# Mutating an antibody Fv against a YcfA-like protein

Target, a YcfA-like protein or one domain of it: MSRLPTLSGRELVSILQRLGYAVVRQRGSHMRLRHPTDPSRKPTTVPDHRELKPGTLHAILRDAALTVEQLREML

Starting Fv: VH: QVQLVQSGAEVKKPGASVKVSCKASGYTFTSSALHWVRQAPGQRPEWMGWILRKSELIKYSQKFQDRVNLTRDTSASTVFMELINLRFEDTAIYYCIRLVPEGPWGQGTLVTVSS VL: EIVLTQSPLSLPVTLGQPASISCRSSQDSKLLNLDLDLNWFQQRPGQSPRRLIYKASNRDSGVPDRFSGSGSGTDFTLRISRVEAEDIGVYYCMQYLLPPSTFGQGTRLEIK

The two are predicted to dock like this:
Amino acid sequence: MSRLPTLSGRELVSILQRLGYAVVRQRGSHMRLRHPTDPSRKPTTVPDHRELKPGTLHAILRDAALTVEQLREML
Amino acid sequence: QVQLVQSGAEVKKPGASVKVSCKASGYTFTSSALHWVRQAPGQRPEWMGWILRKSELIKYSQKFQDRVNLTRDTSASTVFMELINLRFEDTAIYYCIRLVPEGPWGQGTLVTVSS
Amino acid sequence: EIVLTQSPLSLPVTLGQPASISCRSSQDSKLLNLDLDLNWFQQRPGQSPRRLIYKASNRDSGVPDRFSGSGSGTDFTLRISRVEAEDIGVYYCMQYLLPPSTFGQGTRLEIK
Repeated sequence: MSRLPTLSGRELVSILQRLGYAVVRQRGSHMRLRHPTDPSRKPTTVPDHRELKPGTLHAILRDAALTVEQLREML
Repeated sequence: QVQLVQSGAEVKKPGASVKVSCKASGYTFTSSALHWVRQAPGQRPEWMGWILRKSELIKYSQKFQDRVNLTRDTSASTVFMELINLRFEDTAIYYCIRLVPEGPWGQGTLVTVSS
Repeated sequence: EIVLTQSPLSLPVTLGQPASISCRSSQDSKLLNLDLDLNWFQQRPGQSPRRLIYKASNRDSGVPDRFSGSGSGTDFTLRISRVEAEDIGVYYCMQYLLPPSTFGQGTRLEIK
């Protein structure tokens, strides 16, 4: 069983951008991302927190169709 | 400490293909993507793509996506970069790299394309 | 794709003196986290490149503390506080934020 890694919102946005996500806007501490060409990678919102809560991280990974193991390998 | 050891230099003709291997050795308690970058003589390095070593995910540079194939043999801790339909412009040193964490470059593999 | 522009392209320095290399990106940083994926590499003559700095300001393992990185937004700087003979080579900035990853043109550092 892989443990969920600890990371900041900005670190997660970087990983999503390497997958091809674009930041389409930022409102306060929330960054909205869309993948322009891959429909399996849904739009998602990443809070600019120093440490993402596990529930928030799981929801973002689900939107992005990214497994915990893939995330770990991209850290 | 982790080392990246690449296969030896190759001389190829235009239209041929080349397959370069990159084997990771040492501690493997941290996994990360392996990147492929090439550097033609006197030029800046050029990124070709990355591949995850354990899970299924690959990203190619759009420039190379029709000619590059990245594969892996996880049991041998080895990643392969194959470049097809070689041109004279593909003459370069090809490197495998770990960018994070503790990212060594492989020693490089010179591929020379000449008729 | 993000274009990185380095300045200067040639940098002759006297031993023991400081050196600075600039890297400017073509992309507006307000929509990007470029500082989290901005790297600096050193390539000594005849050798493969070596990473010096990652995430704009973090030194990689084994890199002397005379090397430092700074910057945010579109402007980034690599500084060497006291240049040593072993620092001769070409320095590249590199972004790993948006595919394709791209490198700057390189800055050739030479001792006067």

HC and LC denote the binder's heavy and light chains, each numbered sequentially; residues without either label belong to the target. All structures and outcomes here are computed from modelled interfaces, not measured.

The site centres on two helical stretches, S14 to L19 and Q70 to M74. Initially, HC CDR-H2 covers L19, Q70, E73 and M74, LC CDR-L3 meets S14, Q17 and R18, and LC CDR-L1 reaches R10. Each mutant is made from and compared with the incumbent, the best design so far.

## HC S31T, LC D37W, LC L97F

HC S31 grazes R72 and E73, and LC D37 grazes S14 and R18. LC L97 packs on S14 and Q17 and shares a backbone hydrogen bond with R18. How do larger residues fare?

Result: The mutant greatly underperforms in silico and yields no reliable pose. Two new aromatics may crowd the helix around S14.

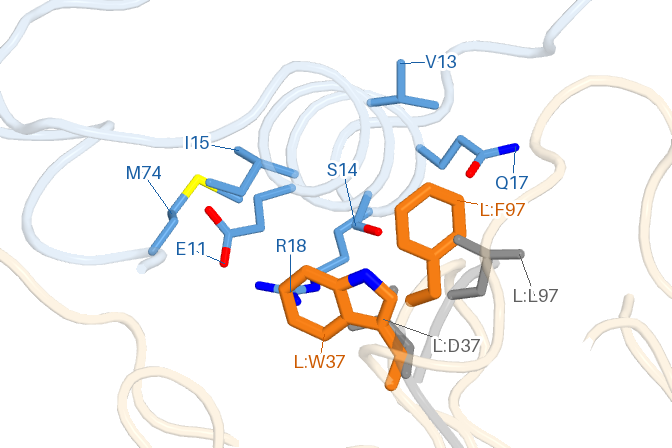
LC L97F and LC D37W overlaid on the earlier pose near S14, Q17 and R18, with old side chains gray, new ones orange and target residues blue. Here and below, any dashes link polar atoms that lie close in one sampled model; only those that persist from model to model count as bonds in the text.

## HC K54L, LC K30H, LC L36Y

HC K54 hydrogen-bonds to E73 through its backbone, LC K30 brushes Q26, and LC L36 rests against R10. What follows from replacing them?

Result: The mutant roughly matches the incumbent, which stays. HC L54 keeps the bond, which needs no particular side chain, and adds packing on E73. LC H30 brushes Q17, while LC Y36 has no lasting contact. Gains and losses may cancel.

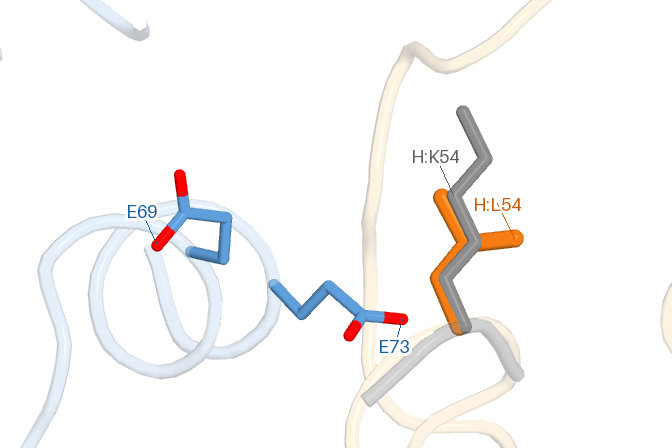
HC K54L beside E69 and E73.

## HC S32L, HC L57N

HC S32 lightly meets E73, and HC L57 packs against L19 and Q70. What if polar and nonpolar character trade places?

Result: This pair underperforms severely in silico, with no dependable pose. Asparagine may suit L19 poorly, or leucine the charged E73.

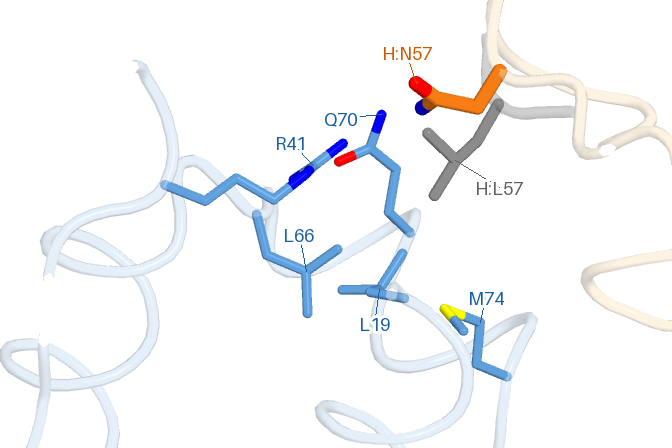
HC L57N overlaid on the earlier pose near L19 and Q70.

## LC L32I, LC N33F, LC L98Q

LC L32 skims Q17, LC N33 hydrogen-bonds to R10, and LC L98 packs on Q17. How does this reshaping fare?

Result: It outperforms in silico and becomes the incumbent. LC I32 and LC Q98 both pack on Q17 and hydrogen-bond to it, the former through its backbone. LC F33 lies against R10, V13 and M31. An amide partner for glutamine and a ring over nonpolar surface could both help.

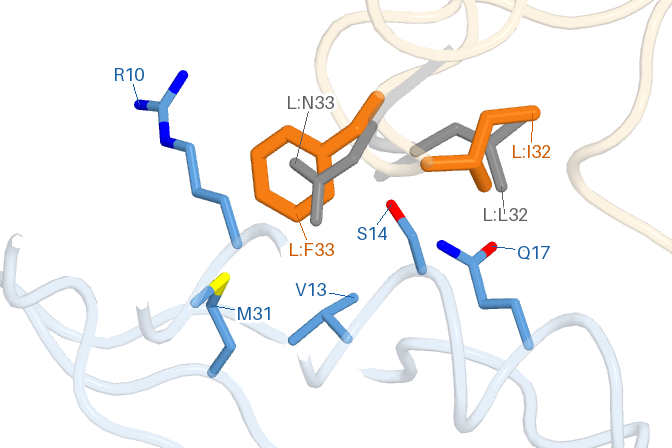
LC N33F and LC L32I with R10, V13, Q17 and M31.

## HC L52R, LC P99H

HC L52 nestles against Q70, E73 and M74, and LC P99 against R18. What do longer, polar residues do here?

Result: They underperform by a wide margin in silico, and no trustworthy pose emerges. Arginine could pair with E73 in principle, but may fit badly beside M74; histidine may also disturb its loop.

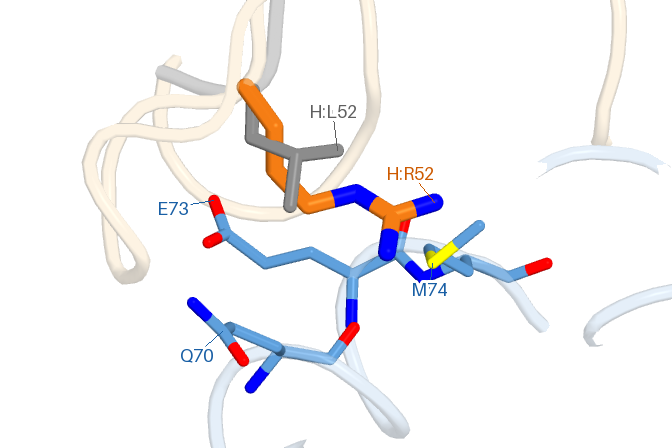
HC L52R overlaid on the earlier pose near Q70, E73 and M74.

## HC F29S, HC K59Y, LC P99S

HC F29 has no regular target contact, HC K59 grazes R18, L19 and G20, and LC P99 packs on R18. What do two serines and a tyrosine bring?

Result: The mutant outperforms in silico and takes over as incumbent. HC Y59 packs on L19 and G20. LC S99 still packs on R18 and now hydrogen-bonds to the backbones of Q17 and R18, plausibly because serine offers the backbone NH and hydroxyl that proline lacks. HC S29 stays out of contact. Elsewhere, HC S32 gains bonds to E73, while LC I32 loses its bond to Q17.

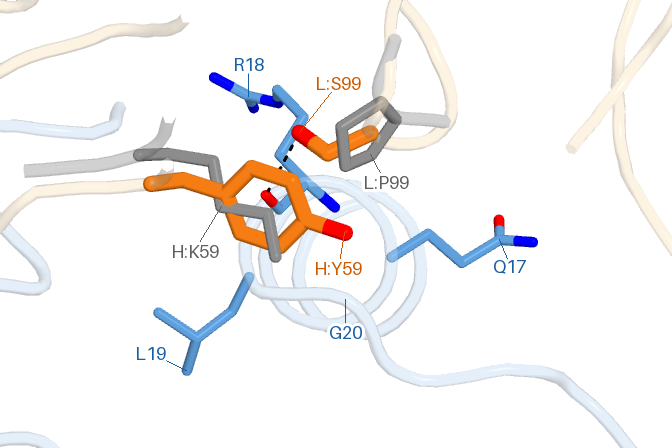
LC P99S and HC K59Y along Q17, R18, L19 and G20.

## HC R53Y, HC L57A, LC L97R

HC R53 now only skims E73. HC L57 packs on L19 and Q70, and LC L97 on S14 and Q17. How does this combination compare?

Result: It underperforms in silico. HC Y53 makes a backbone hydrogen bond to E73 and LC R97 bonds to S14, but HC A57 no longer reaches L19, and HC S32 loses its hold on E73. Those losses may outweigh the new bonds.

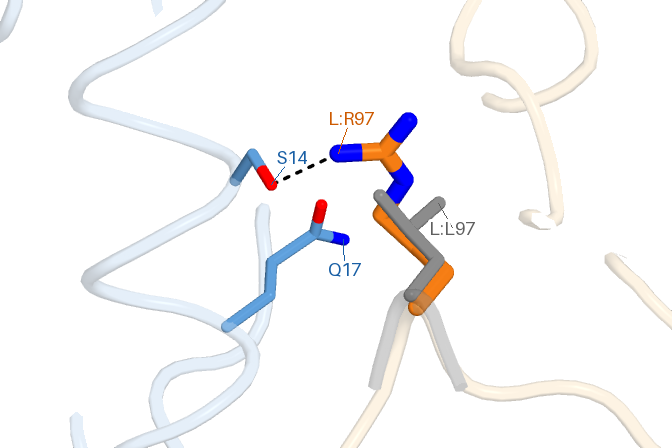
LC L97R beside S14 and Q17.

## HC S31D, HC L52I, LC S99G

HC S31 brushes R72, E73 and L75, HC L52 packs on Q70, E73 and M74, and LC S99 bonds to Q17 and R18. What do these small chemical changes do?

Result: The mutant heavily underperforms in silico, without a convincing pose. Aspartate may repel E73, isoleucine branches differently from leucine, and glycine removes a hydroxyl. Any of these could be responsible.

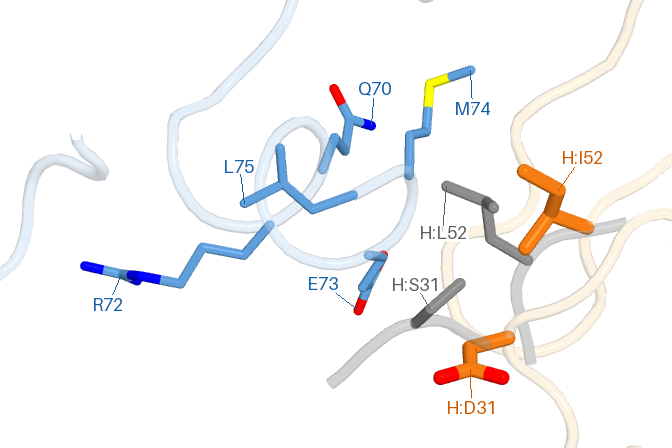
HC L52I and HC S31D with Q70, R72, E73, M74 and L75.

## HC S31H, LC I32A, LC L97S

HC S31 brushes R72, E73 and L75, LC I32 grazes Q17, and LC L97 packs on S14 and Q17. What happens when one grows and two shrink?

Result: The mutant outperforms in silico, so all three mutations carry forward. HC H31 and LC S97 touch the target only lightly, and LC A32 has no stable contact. Apart from a backbone bond gained between HC E56 and Q70, the contacts offer little explanation.

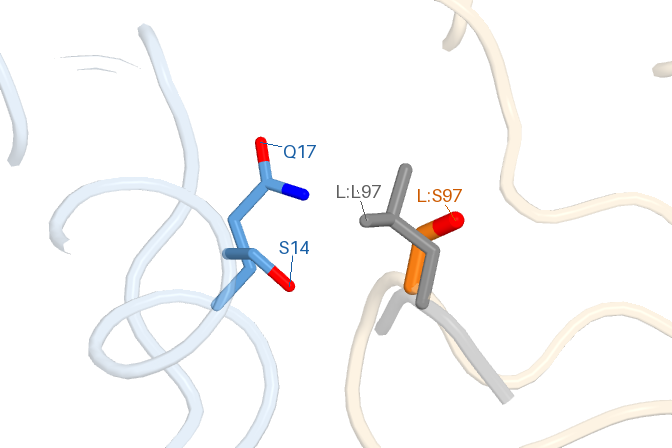
LC L97S beside S14 and Q17.

## HC L57H, LC F33L, LC Q98V

HC L57 packs on L19 and Q70. LC F33 packs on Q26 and M31, with a backbone bond to R10, and LC Q98 lies against Q17. How do the replacements compare?

Result: In silico, they underperform badly. HC H57 bonds to R41 but gives up leucine's packing, and LC L33 merely grazes R10. LC V98 still meets Q17. Lost nonpolar contact in both chains is a plausible cause.

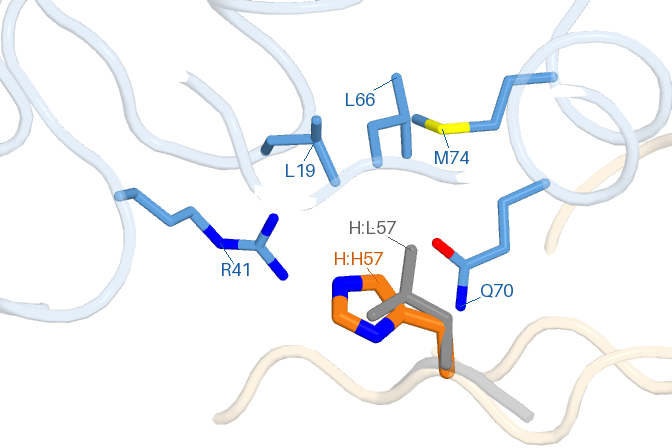
HC L57H among L19, R41, L66, Q70 and M74.

## HC L57F, LC S99L

HC L57 spans L19 and Q70, while LC S99 bonds to the backbones of Q17 and R18. What does more hydrophobic bulk do?

Result: The incumbent far outperforms this mutant in silico. HC F57 keeps L19 but exchanges Q70 for R41. LC L99 packs on R18 with neither hydrogen bond, and LC Q98 loses its packing on Q17. Extra bulk apparently cannot replace the earlier fit.

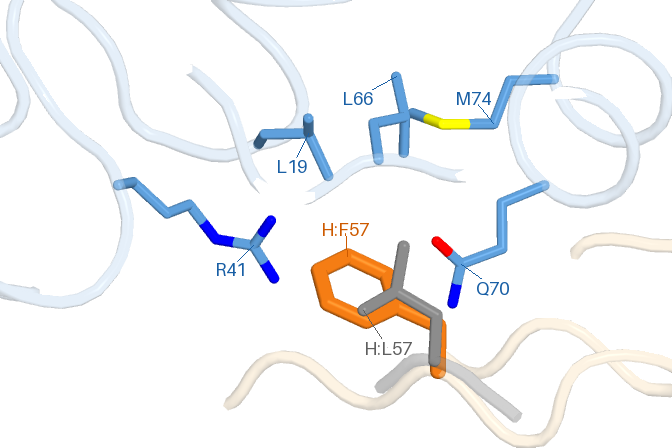
HC L57F among L19, R41, L66, Q70 and M74.

## HC S32V, LC F33Y, LC Q98W

HC S32 skims E73, LC F33 contacts R10, Q26 and M31, and LC Q98 packs on Q17. How does enlarging all three fare?

Result: The mutant underperforms sharply in silico. LC Y33 packs on R10, M31 and D48 and bonds to D48, and LC W98 stays on Q17. However, HC V32 has no lasting contact, and bonds from HC W50 to R18 and HC E56 to Q70 vanish, suggesting a shift at the core.

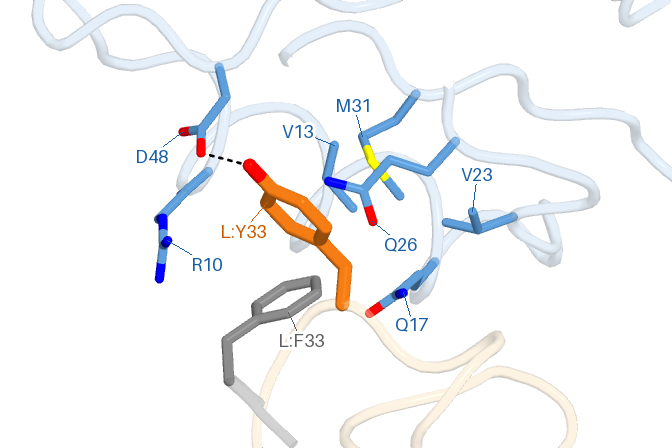
LC F33Y near R10, M31 and D48, with the old binder overlaid on the new pose.

## HC S32N, LC A32V

HC S32 skims E73, and LC A32 has no stable contact. What comes of a little more size at each?

Result: This pair outperforms in silico and is the new incumbent. HC N32 packs on E73 and hydrogen-bonds to it through both backbone and side chain. HC T30 gains packing on R72, and LC Y96 on R18. LC V32 stays clear of the target, so the amide's fit to glutamate is the likelier reason, though it is not tested alone.

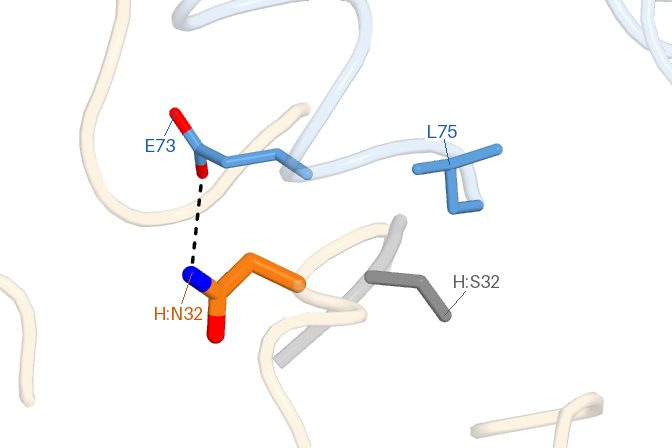
HC S32N beside E73 and L75.

## LC L31Y, LC S97D

LC L31 packs on R25, and LC S97 lightly touches S14, Q17 and R18. What do a ring and a negative charge bring?

Result: Together they underperform in silico. LC Y31 spreads across V23 to Q26, but LC D97 gains no firm contact with R18. Bonds from HC T30 to the R72 backbone and LC Q98 to the Y21 backbone disappear, perhaps costing more than the broader packing returns.

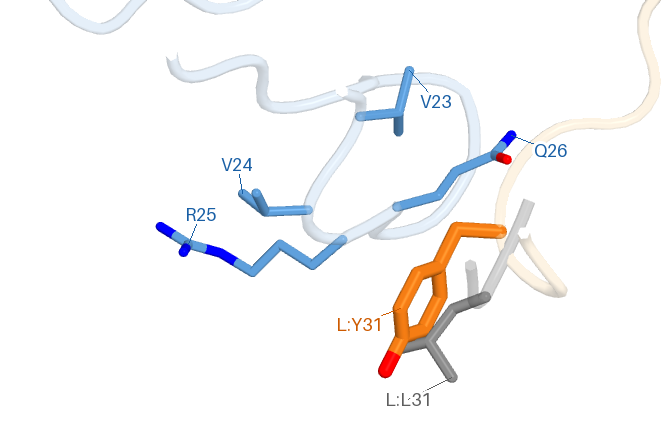
LC L31Y along V23, V24, R25 and Q26.

## HC Y59T, LC K30R, LC Y96W

HC Y59 covers L19 and G20, LC K30 brushes A22 and V23, and LC Y96 packs on R18. What if one ring goes and another grows?

Result: The mutant greatly underperforms in silico. LC W96 adds a backbone bond to R18 and LC R30 changes little, but HC T59 only grazes R18 and L19, and HC T30 lets go of R72. Threonine is probably too short to replace the ring.

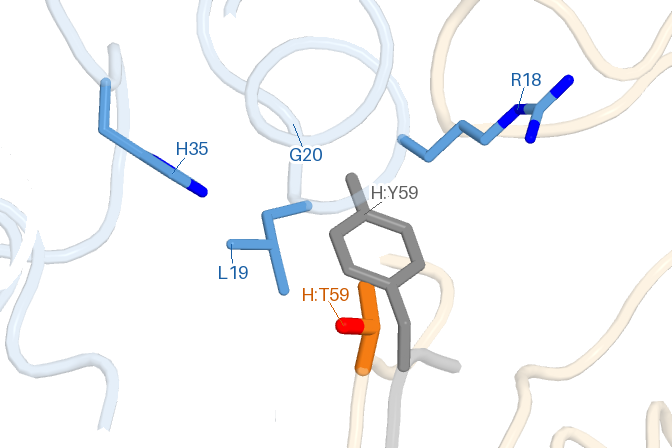
HC Y59T near R18, L19 and G20.

## HC T30W, HC N32T, LC S97T

HC T30 packs on R72 and bonds to its backbone, HC N32 bonds to E73, and LC S97 skims S14, Q17 and R18. How does this set compare?

Result: It underperforms by a large margin in silico. HC W30 only brushes E73, HC T32 has no regular contact, and HC H31 loses its contacts with M74 and L75. LC T97 behaves much like serine, so the disrupted CDR-H1 network is the likelier cause.

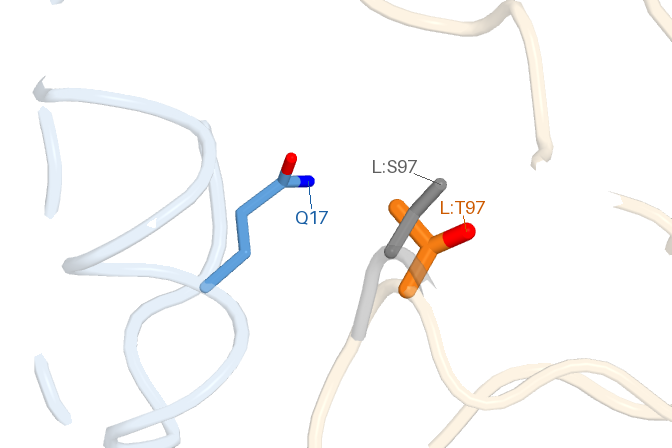
LC S97T beside Q17.

## HC Y59L, LC L31Y, LC L34E

HC Y59 covers L19 and G20, LC L31 packs on R25, and LC L34 has no stable contact. What follows from these swaps?

Result: The incumbent outperforms the mutant in silico. HC L59 keeps L19 but misses G20, LC Y31 this time makes no lasting contact, and LC E34 only grazes R10 and S14. LC F33 gains contacts with R10 and Q26, but HC T30 loses R72 and HC H31 loses M74. The reduced packing may account for the result.

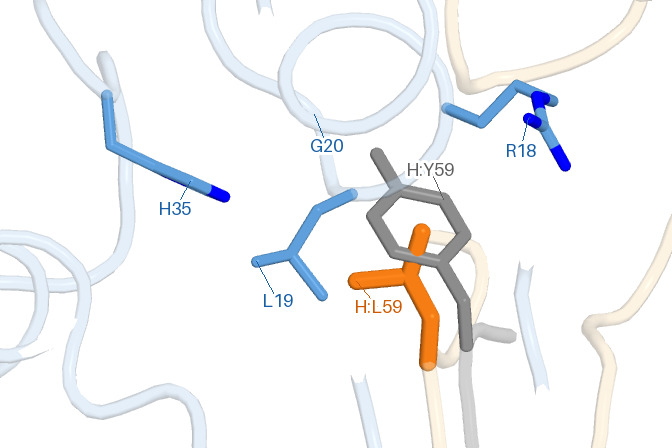
HC Y59L near R18, L19 and G20.

## What this target wants from a binder

The best design is the incumbent formed by HC S32N and LC A32V. It far outperforms the start in silico, with a confidently predicted interface. Relative to the start, it carries HC F29S, S31H, S32N and K59Y, and LC L32V, N33F, L97S, L98Q and P99S.

Final Fv: VH: QVQLVQSGAEVKKPGASVKVSCKASGYTSTHNALHWVRQAPGQRPEWMGWILRKSELIYYSQKFQDRVNLTRDTSASTVFMELINLRFEDTAIYYCIRLVPEGPWGQGTLVTVSS VL: EIVLTQSPLSLPVTLGQPASISCRSSQDSKLVFLDLDLNWFQQRPGQSPRRLIYKASNRDSGVPDRFSGSGSGTDFTLRISRVEAEDIGVYYCMQYSQSPSTFGQGTRLEIK

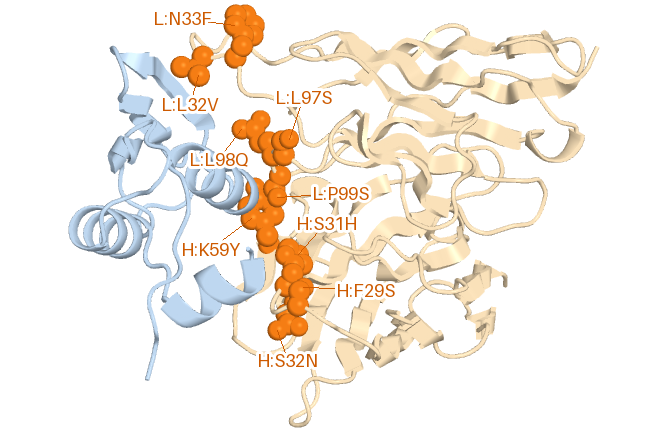
The final complex, with the target pale blue, the binder pale orange and side chains that differ from the start as orange spheres.

Because mutations come in groups, individual preferences remain inferences. The predictions favor a hydrophobic core over L19, G20, Q70 and M74, formed by HC W50, leucines at HC 52 and 57, and tyrosine at HC 59. Every mutant replacing either leucine or that tyrosine underperforms.

Around this core, they favor polar residues that often bond to the target's backbone. HC T30, H31 and N32 hold the stretch from R72 to L75, with HC S55 and the HC K54 backbone also bonding to E73. On the other helix, LC Q98 packs on Q17 and bonds to the Y21 backbone, LC S99 bonds to the Q17 and R18 backbones, and LC Y96 packs on R18. LC L31 adds packing on R25.

The predictions weigh against leucine, valine or threonine at HC 32, large side chains at LC 97, and replacing serine at LC 99. They also discourage new contacts at the edge, such as those with R41 or D48, that come with the loss of core packing or backbone hydrogen bonds.